The target was SH3 domain-containing protein 3 from flowering plants (Mesangiospermae), and the sequence used may represent just one of its domains.

Target sequence: MDALRKQASKLREQVAKQQQAVIKQFGGTGYESSDVMVIDEVEMQRHQQLEKLYRSTRAGKDFQKDIVKAGEAFTAIGYKQIETGTKLSEDCCRYGAENINDNILARAASIYGDGLKNIAKEQEDLNKLLSSQILDPLRAMVTGAPLEDARHLAQRYSRMRHEAETQATEVSRRQARLREAPNPENAARLNVAEAKMKELKANMAVLGKEAAAALAAVEAQQQRLSFQRLVAMVSSL

The binder was a 75-residue minibinder with four helices.

Starting design: SKLTKEELAEVFEVLALIYPGSDEELEEHRRLFDEAETREEKVRRVRSLRNDMPYEDLSPLAKEYFNLAWDELDR

The predicted pose of the binder on its target:
Amino acid sequence: MDALRKQASKLREQVAKQQQAVIKQFGGTGYESSDVMVIDEVEMQRHQQLEKLYRSTRAGKDFQKDIVKAGEAFTAIGYKQIETGTKLSEDCCRYGAENINDNILARAASIYGDGLKNIAKEQEDLNKLLSSQILDPLRAMVTGAPLEDARHLAQRYSRMRHEAETQATEVSRRQARLREAPNPENAARLNVAEAKMKELKANMAVLGKEAAAALAAVEAQQQRLSFQRLVAMVSSL
Amino acid sequence: SKLTKEELAEVFEVLALIYPGSDEELEEHRRLFDEAETREEKVRRVRSLRNDMPYEDLSPLAKEYFNLAWDELDR
Repeated sequence: MDALRKQASKLREQVAKQQQAVIKQFGGTGYESSDVMVIDEVEMQRHQQLEKLYRSTRAGKDFQKDIVKAGEAFTAIGYKQIETGTKLSEDCCRYGAENINDNILARAASIYGDGLKNIAKEQEDLNKLLSSQILDPLRAMVTGAPLEDARHLAQRYSRMRHEAETQATEVSRRQARLREAPNPENAARLNVAEAKMKELKANMAVLGKEAAAALAAVEAQQQRLSFQRLVAMVSSL
Repeated sequence: SKLTKEELAEVFEVLALIYPGSDEELEEHRRLFDEAETREEKVRRVRSLRNDMPYEDLSPLAKEYFNLAWDELDR
């Protein structure tokens, strides 16, 4: 925490000095052509796959959020319609009850008021169905652990990829040092650096596969649920 | 980790300063963090904000702050 607090003070000062565009660059990748030079083609393809899946699952989540927002607005309007229709039903029923036997309008008002009561009940049932069958499942997926867990794996992969880039520079530096001063100690230090690089690459391969599988599963779940809930909504309306 | 709610708010604010998304998206993250009452839920909200910023898209400076925040959350 102390290191974070110290750096947070520096960050706030940089933001105040209008360095925010440098810090918040989001529209491009963090990759330069040097990344291609230190990371093999397999890991480049994995990165591109994960970037696509991240964007696709973000778009899938945003679509589900849009459906929920629209559905909440729809049901709020529906409850206002129920309130207004119930008031009219009550007024019609009261007129009918107060003027019974001597007024054909009073008999019609009683029948019409009962009909409005039934319509209001059907409207309430629709609102409850939309909330429970359409909106609740979509809200649960939007906030669900599967997407967060999949994104966490993808972020771990990306950080490990950056660590591997740093380690590749360390390996190159150790190779140069061994050429300048050939001795057993410099050879041993190069071997340690190379062993760490090999371990990073092995861990990246496993983690990249896990992250891709997790994001792809979320993408499929998002598409299936969104399709099913939209079909259910049309069927209920 | 054993971060307090106040310490989690400090981590959140560092991530918020480097957050590359819209002000509307950041406001939603902030609202959910502020509404969370338990330490565990606040941890989930900070992690959700972190996960909503692809590491590869961060500037070199933003990556440094992201890594500091990550290390505090996952200690």

The site was mostly helical. It took in the target's N-terminal helix, the loop after it, a patch around Tyr54 and Arg58, and an arginine-rich stretch from Glu148 to His162. All structures and outcomes here were computed, and none was measured.

## Design 1: N67D

N67D was flagged as a predicted affinity gain. In the binder's fourth helix, Asn67 had hydrogen-bonded to target Arg159, and Asp67 made a salt bridge instead. A side chain of similar size now carried a complementary charge, which probably explained the gain. This became the current lead.

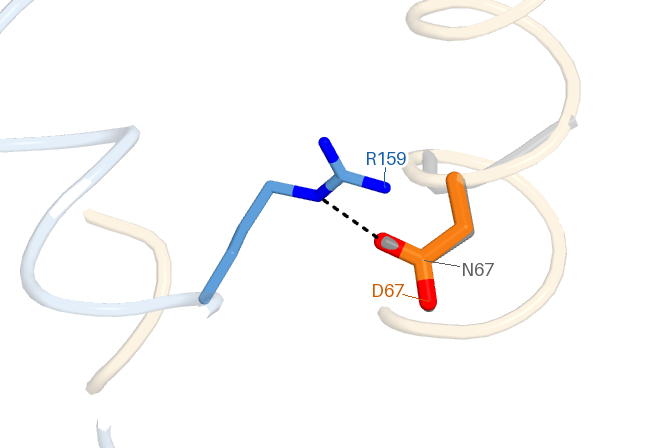
N67D beside target Arg159, with the old side chain gray, the new one orange and target residues blue. In every panel, a dashed line is a polar contact in that particular model; the text counts only contacts that most of the models share.

## Design 2: E56N/K63R/E72A

Think of E56N/K63R/E72A as a predicted upgrade to binding. Binder loop residue 56 gave up a salt bridge to target Arg161 and, as asparagine, hydrogen-bonded to target Glu51 and Ser158. In helix 4, Arg63 only grazed target His162, and Ala72 lost most of the glutamate's contact with target Met1 and Leu4. Removing an acid near target Glu51 may have helped, but no edit was tested alone. All three were carried forward.

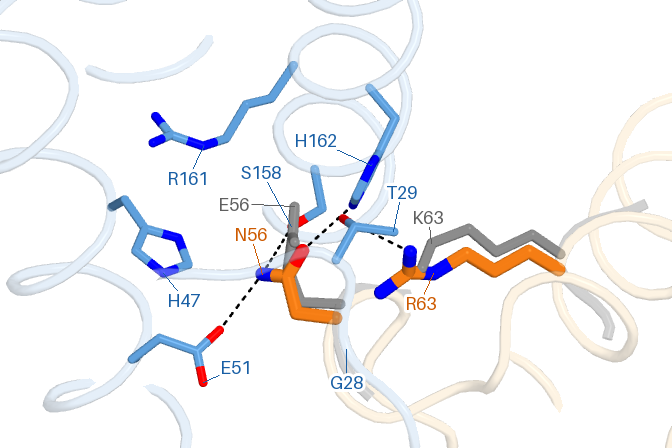
E56N/K63R near target His47, Glu51, Ser158, Arg161 and His162.

## Design 3: Y19H/S48G/Y55E

In our computational screen, Y19H/S48G/Y55E was predicted to weaken binding greatly. The binder could no longer be placed reliably. In the current lead, its Tyr19 had brushed target Lys24, Ser48 had hydrogen-bonded to target Glu148, and Tyr55 had lain against target Ser158, Arg159 and His162. Losing that ring was a plausible cause, though the other edits may have contributed.

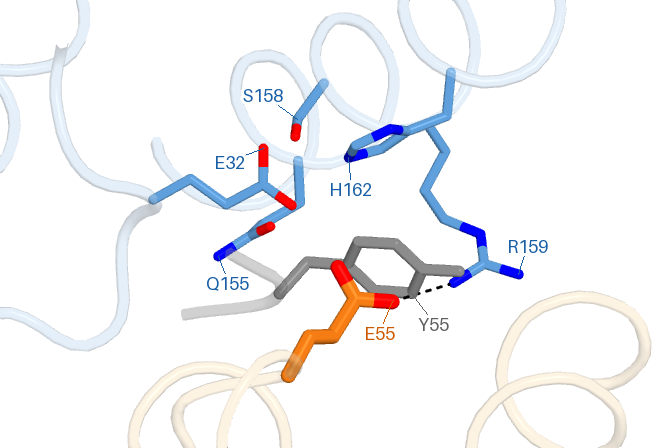
Y55E with target Glu32, Gln155, Ser158, Arg159 and His162.

## Design 4: A16N/A62I

A16N/A62I was flagged as a predicted affinity loss. In binder helix 4, the larger Ile62 packed against target Ile23, which alanine had scarcely reached. In helix 1, Asn16 found no lasting partner, while binder Val11 lost its packing against target Met1 and Leu4. The added hydrophobic contact did not ensure a better design, and neither edit could be blamed individually.

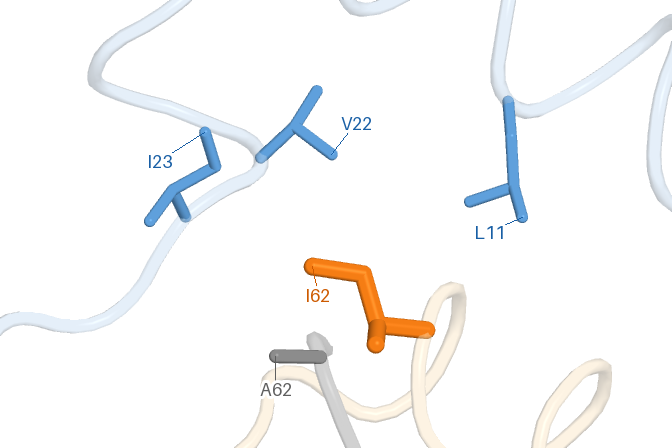
A62I near target Leu11, Val22 and Ile23.

## Design 5: E25D/L61E

Think of E25D/L61E as a modelled upgrade to binding. In binder helix 2, Asp25 kept the salt bridge to target Arg58 and added one to Lys65, which binder Glu28 also engaged. In helix 4, residue 61 traded packing against target Ile23 for hydrogen bonds to target Gln14 and, through its own backbone, Gln7. Better polar pairing at either place could have explained the gain. Both edits joined the current lead.

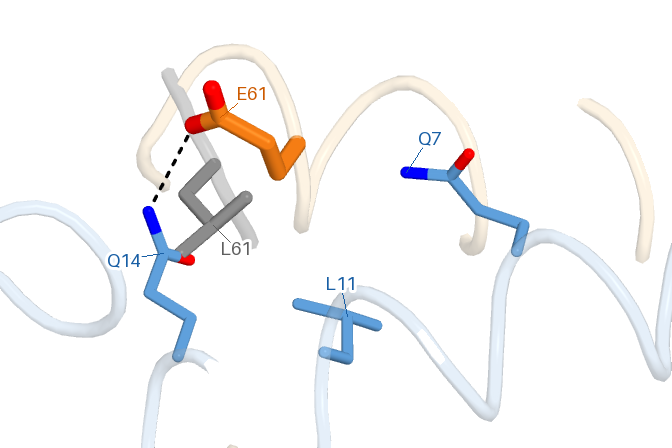
L61E with target Gln7, Leu11 and Gln14, the old binder superimposed on the new pose.

## Design 6: V11I

In our computational screen, V11I was predicted to leave binding about the same. In binder helix 1, valine had made only glancing contact with target Met1 and Leu4, whereas isoleucine packed against Leu4. The extra carbon apparently fitted but added little, and the edit was not kept.

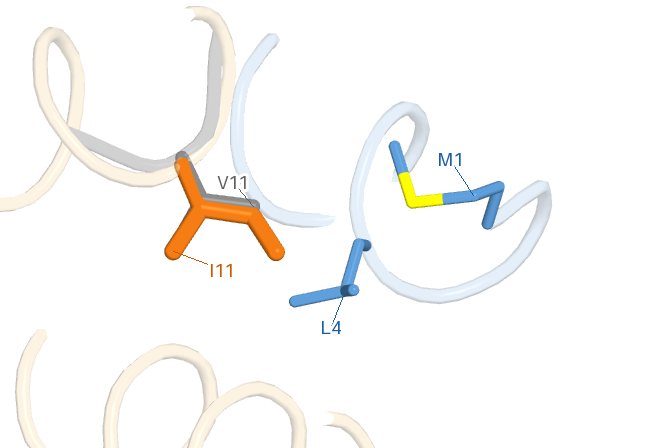
V11I beside target Met1 and Leu4.

## Design 7: P54N

P54N was flagged as a predicted affinity loss. Binder Pro54, in the loop after helix 3, had rested on target Glu32. Asparagine hydrogen-bonded to target Glu51 and packed against target Tyr54, but the binder shifted, losing the salt bridge from its Asp25 to target Arg58. Proline restricts the backbone and may have held this loop in a useful shape.

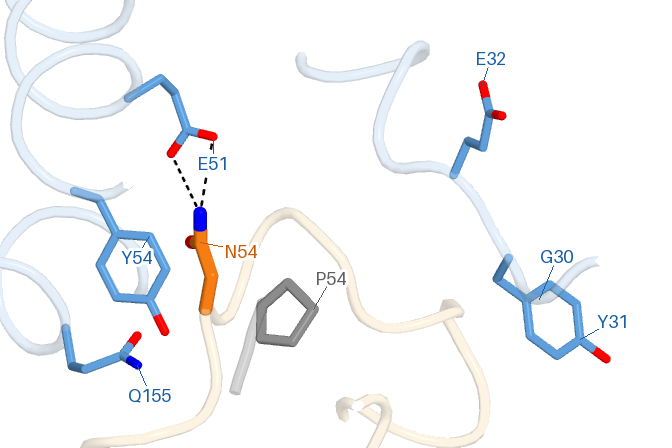
P54N among target Glu32, Glu51, Tyr54 and Gln155.

## Design 8: P54N/W70A/L73A

Think of P54N/W70A/L73A as a major predicted downgrade to binding. Binder Asn54 again reached target Glu51 and Tyr54, while position 73 had no stable contact before or after. Trp70, in binder helix 4, had packed against target His152, Gln155, Arg156 and Arg159, but alanine only skimmed Arg159. Since P54N alone had done less harm, the missing ring was a likely further cost.

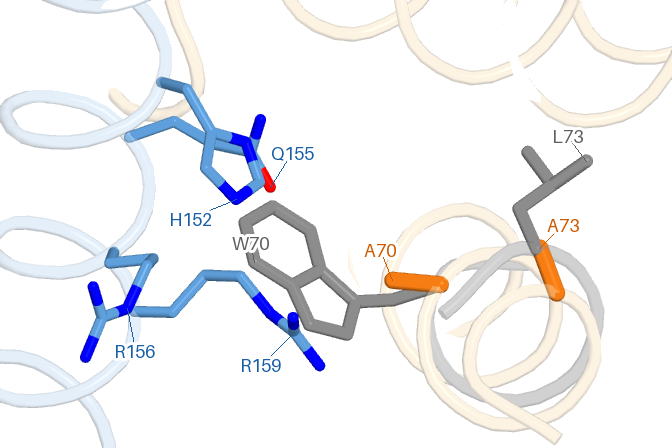
W70A/L73A with target His152, Gln155, Arg156 and Arg159.

## Design 9: D52V

In our computational screen, D52V was predicted to weaken binding severely. Asp52, at the end of binder helix 3, had formed salt bridges with target Arg58 and Arg151 and a hydrogen bond with target Tyr54. Valine could supply none of these, and no dependable pose emerged. This single edit suggested that the carboxylate anchored the interface.

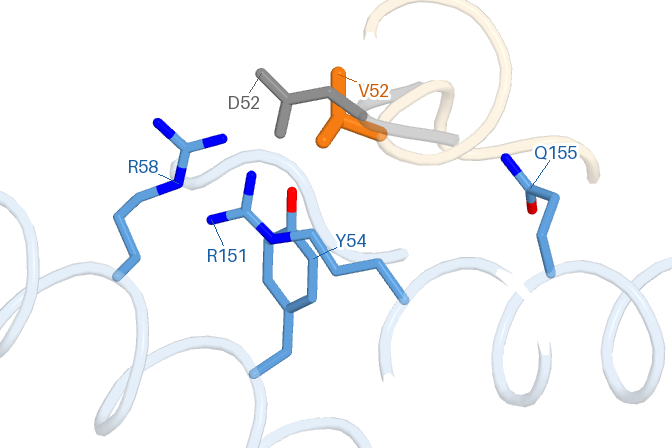
D52V with target Tyr54, Arg58, Arg151 and Gln155, the variant superimposed on the earlier design's pose.

## Design 10: Y55D

Y55D was flagged as a large predicted affinity loss. The binder loop lost its aromatic packing against target Ser158, Arg159 and His162, and the new aspartate sat near the like charge of target Glu32. Lost packing and repulsion probably both mattered, consistent with the result for glutamate here in design 3.

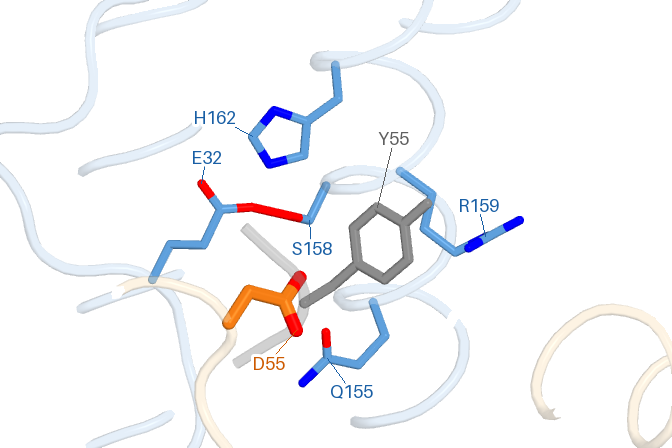
Y55D near target Glu32, Ser158, Arg159 and His162.

## Design 11: V11I/W70A

Think of V11I/W70A as a steep predicted downgrade to binding. Binder Ile11 packed against target Leu4 as in design 6, while Ala70 hardly reached target Arg159 and the pose moved. Because V11I alone had been neutral, this comparison pointed to W70A. Tryptophan's broad ring suits the long side chains of arginine and glutamine, and a methyl group could not cover the same surface.

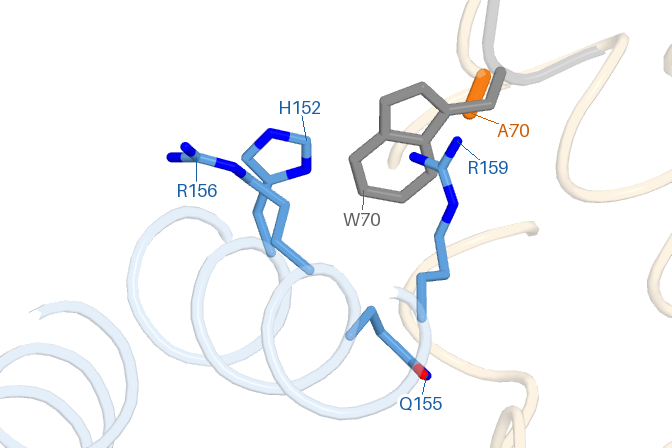
W70A facing target His152, Gln155, Arg156 and Arg159.

## Design 12: V11I/R39A/W70A

In our computational screen, V11I/R39A/W70A was predicted to weaken binding sharply. Position 39, in binder helix 3, had no persistent target contact as either arginine or alanine. Binder Ile11 still met target Leu4, but the tryptophan's packing was gone and the binder shifted again. R39A offered no rescue.

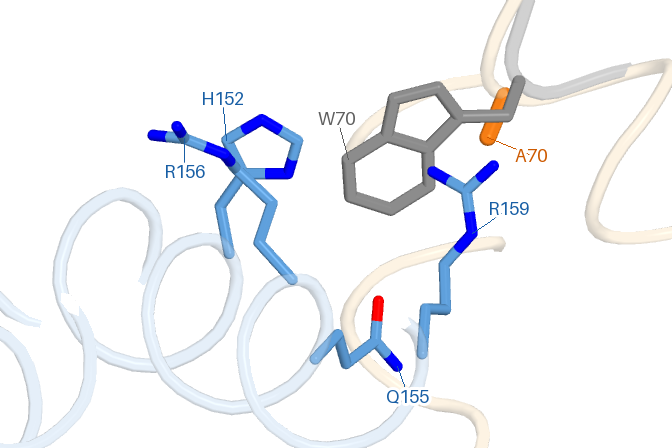
W70A alongside target His152, Gln155, Arg156 and Arg159.

## Design 13: E7D/D57K/E64K

E7D/D57K/E64K was flagged as a predicted affinity loss. In binder helix 1, Asp7 added a salt bridge to target Arg5. Binder loop residue 57 exchanged hydrogen bonds to target Ser33 for salt bridges to target Glu32 and Glu51, while binder Lys64 lost the glutamate's packing against target Gln7. The pose shifted, and binder Arg50 and Asn51 lost hydrogen bonds to target His152. The new charge pairs apparently did not repay these losses.

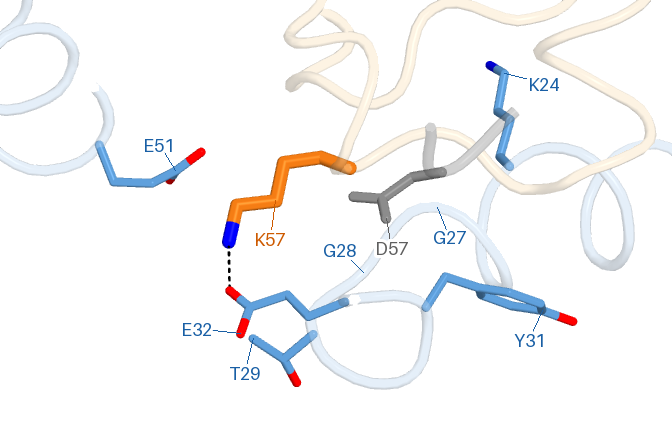
D57K near target Gly28, Glu32 and Glu51.

## Design 14: Y19A/L58Q

Think of Y19A/L58Q as a large downgrade to predicted binding. Both positions lay in binder loops. Residue 19 had no consistent target contact in either form, and residue 58 went from brushing target Val22 to brushing Ile23. Such faint contacts did not explain the result, though the original side chains may have supported the binder's own fold.

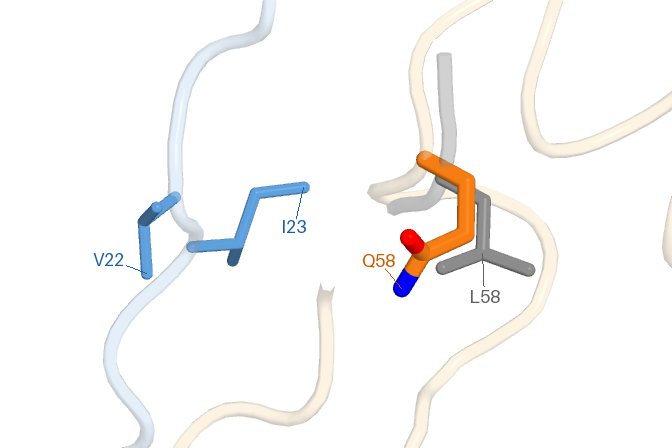
L58Q beside target Val22 and Ile23.

## Design 15: D67Y

In our computational screen, D67Y was predicted to weaken binding drastically. The edit removed the binder's salt bridge to target Arg159 and left its placement uncertain. Neutral asparagine had been tolerated here, so lost charge was probably only part of the cause, and tyrosine may also have been too bulky.

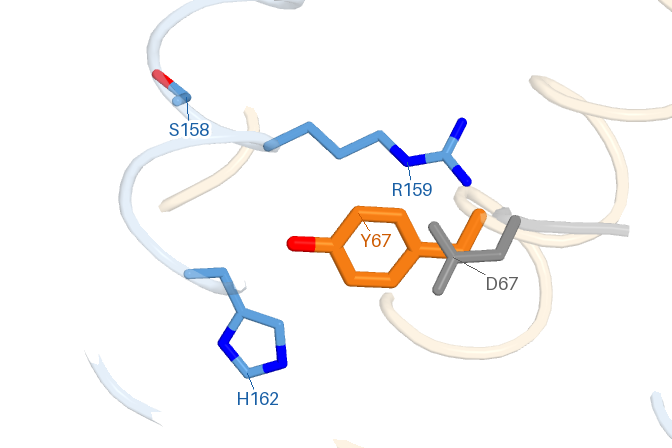
D67Y with target Ser158, Arg159 and His162.

## Design 16: V46L/W70A

V46L/W70A was flagged as a large predicted affinity loss. Position 46, in binder helix 3, made no stable target contact with either side chain. Binder Ala70 again kept only a trace of contact with target Arg159, and the pose shifted. Every design lacking the tryptophan had fared much worse, whatever edits accompanied it.

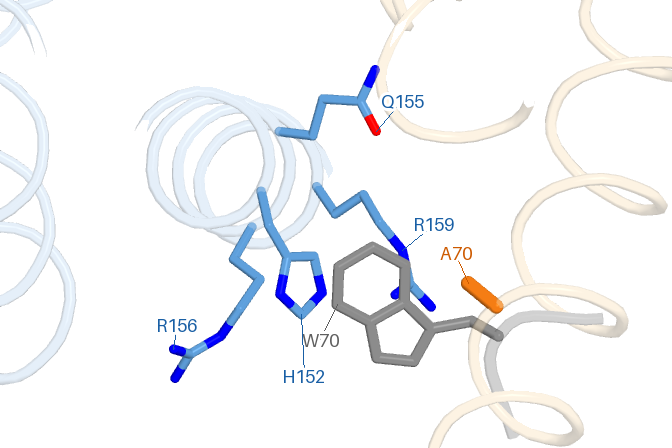
W70A opposite target His152, Gln155, Arg156 and Arg159.

## What the target wanted

The best overall was design 5, carrying E25D/E56N/L61E/K63R/N67D/E72A. It was predicted to bind far better than the start, with a confidently modelled interface.

Final design: SKLTKEELAEVFEVLALIYPGSDEDLEEHRRLFDEAETREEKVRRVRSLRNDMPYNDLSPEAREYFDLAWDALDR

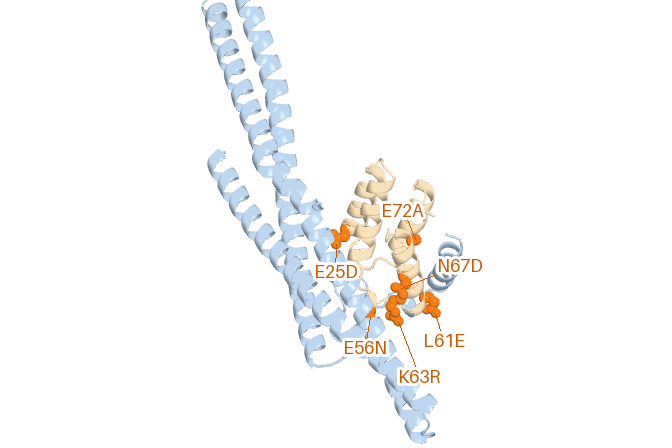
The final complex, with the target pale blue, the binder pale orange and side chains that differ from the start as orange spheres.

The predictions favored short acidic side chains facing the target's arginines: binder Asp52 between Arg58 and Arg151, and binder Asp67 at Arg159. They also favored aromatic rings along the same basic helix, with binder Trp70 against target His152, Gln155, Arg156 and Arg159, and binder Tyr55 against target Ser158, Arg159 and His162. Proline was preferred to asparagine at binder position 54. Binder Asp25, Asn56 and Glu61 supplied useful-looking polar contacts, although each arrived with other edits.

The predictions disfavored removing the acid at binder position 52, shrinking Trp70, placing a bulky ring at 67, or putting an acid at 55 near target Glu32. They also argued for caution with binder Tyr19 and Leu58, whose joint replacement was costly even though they hardly met the target.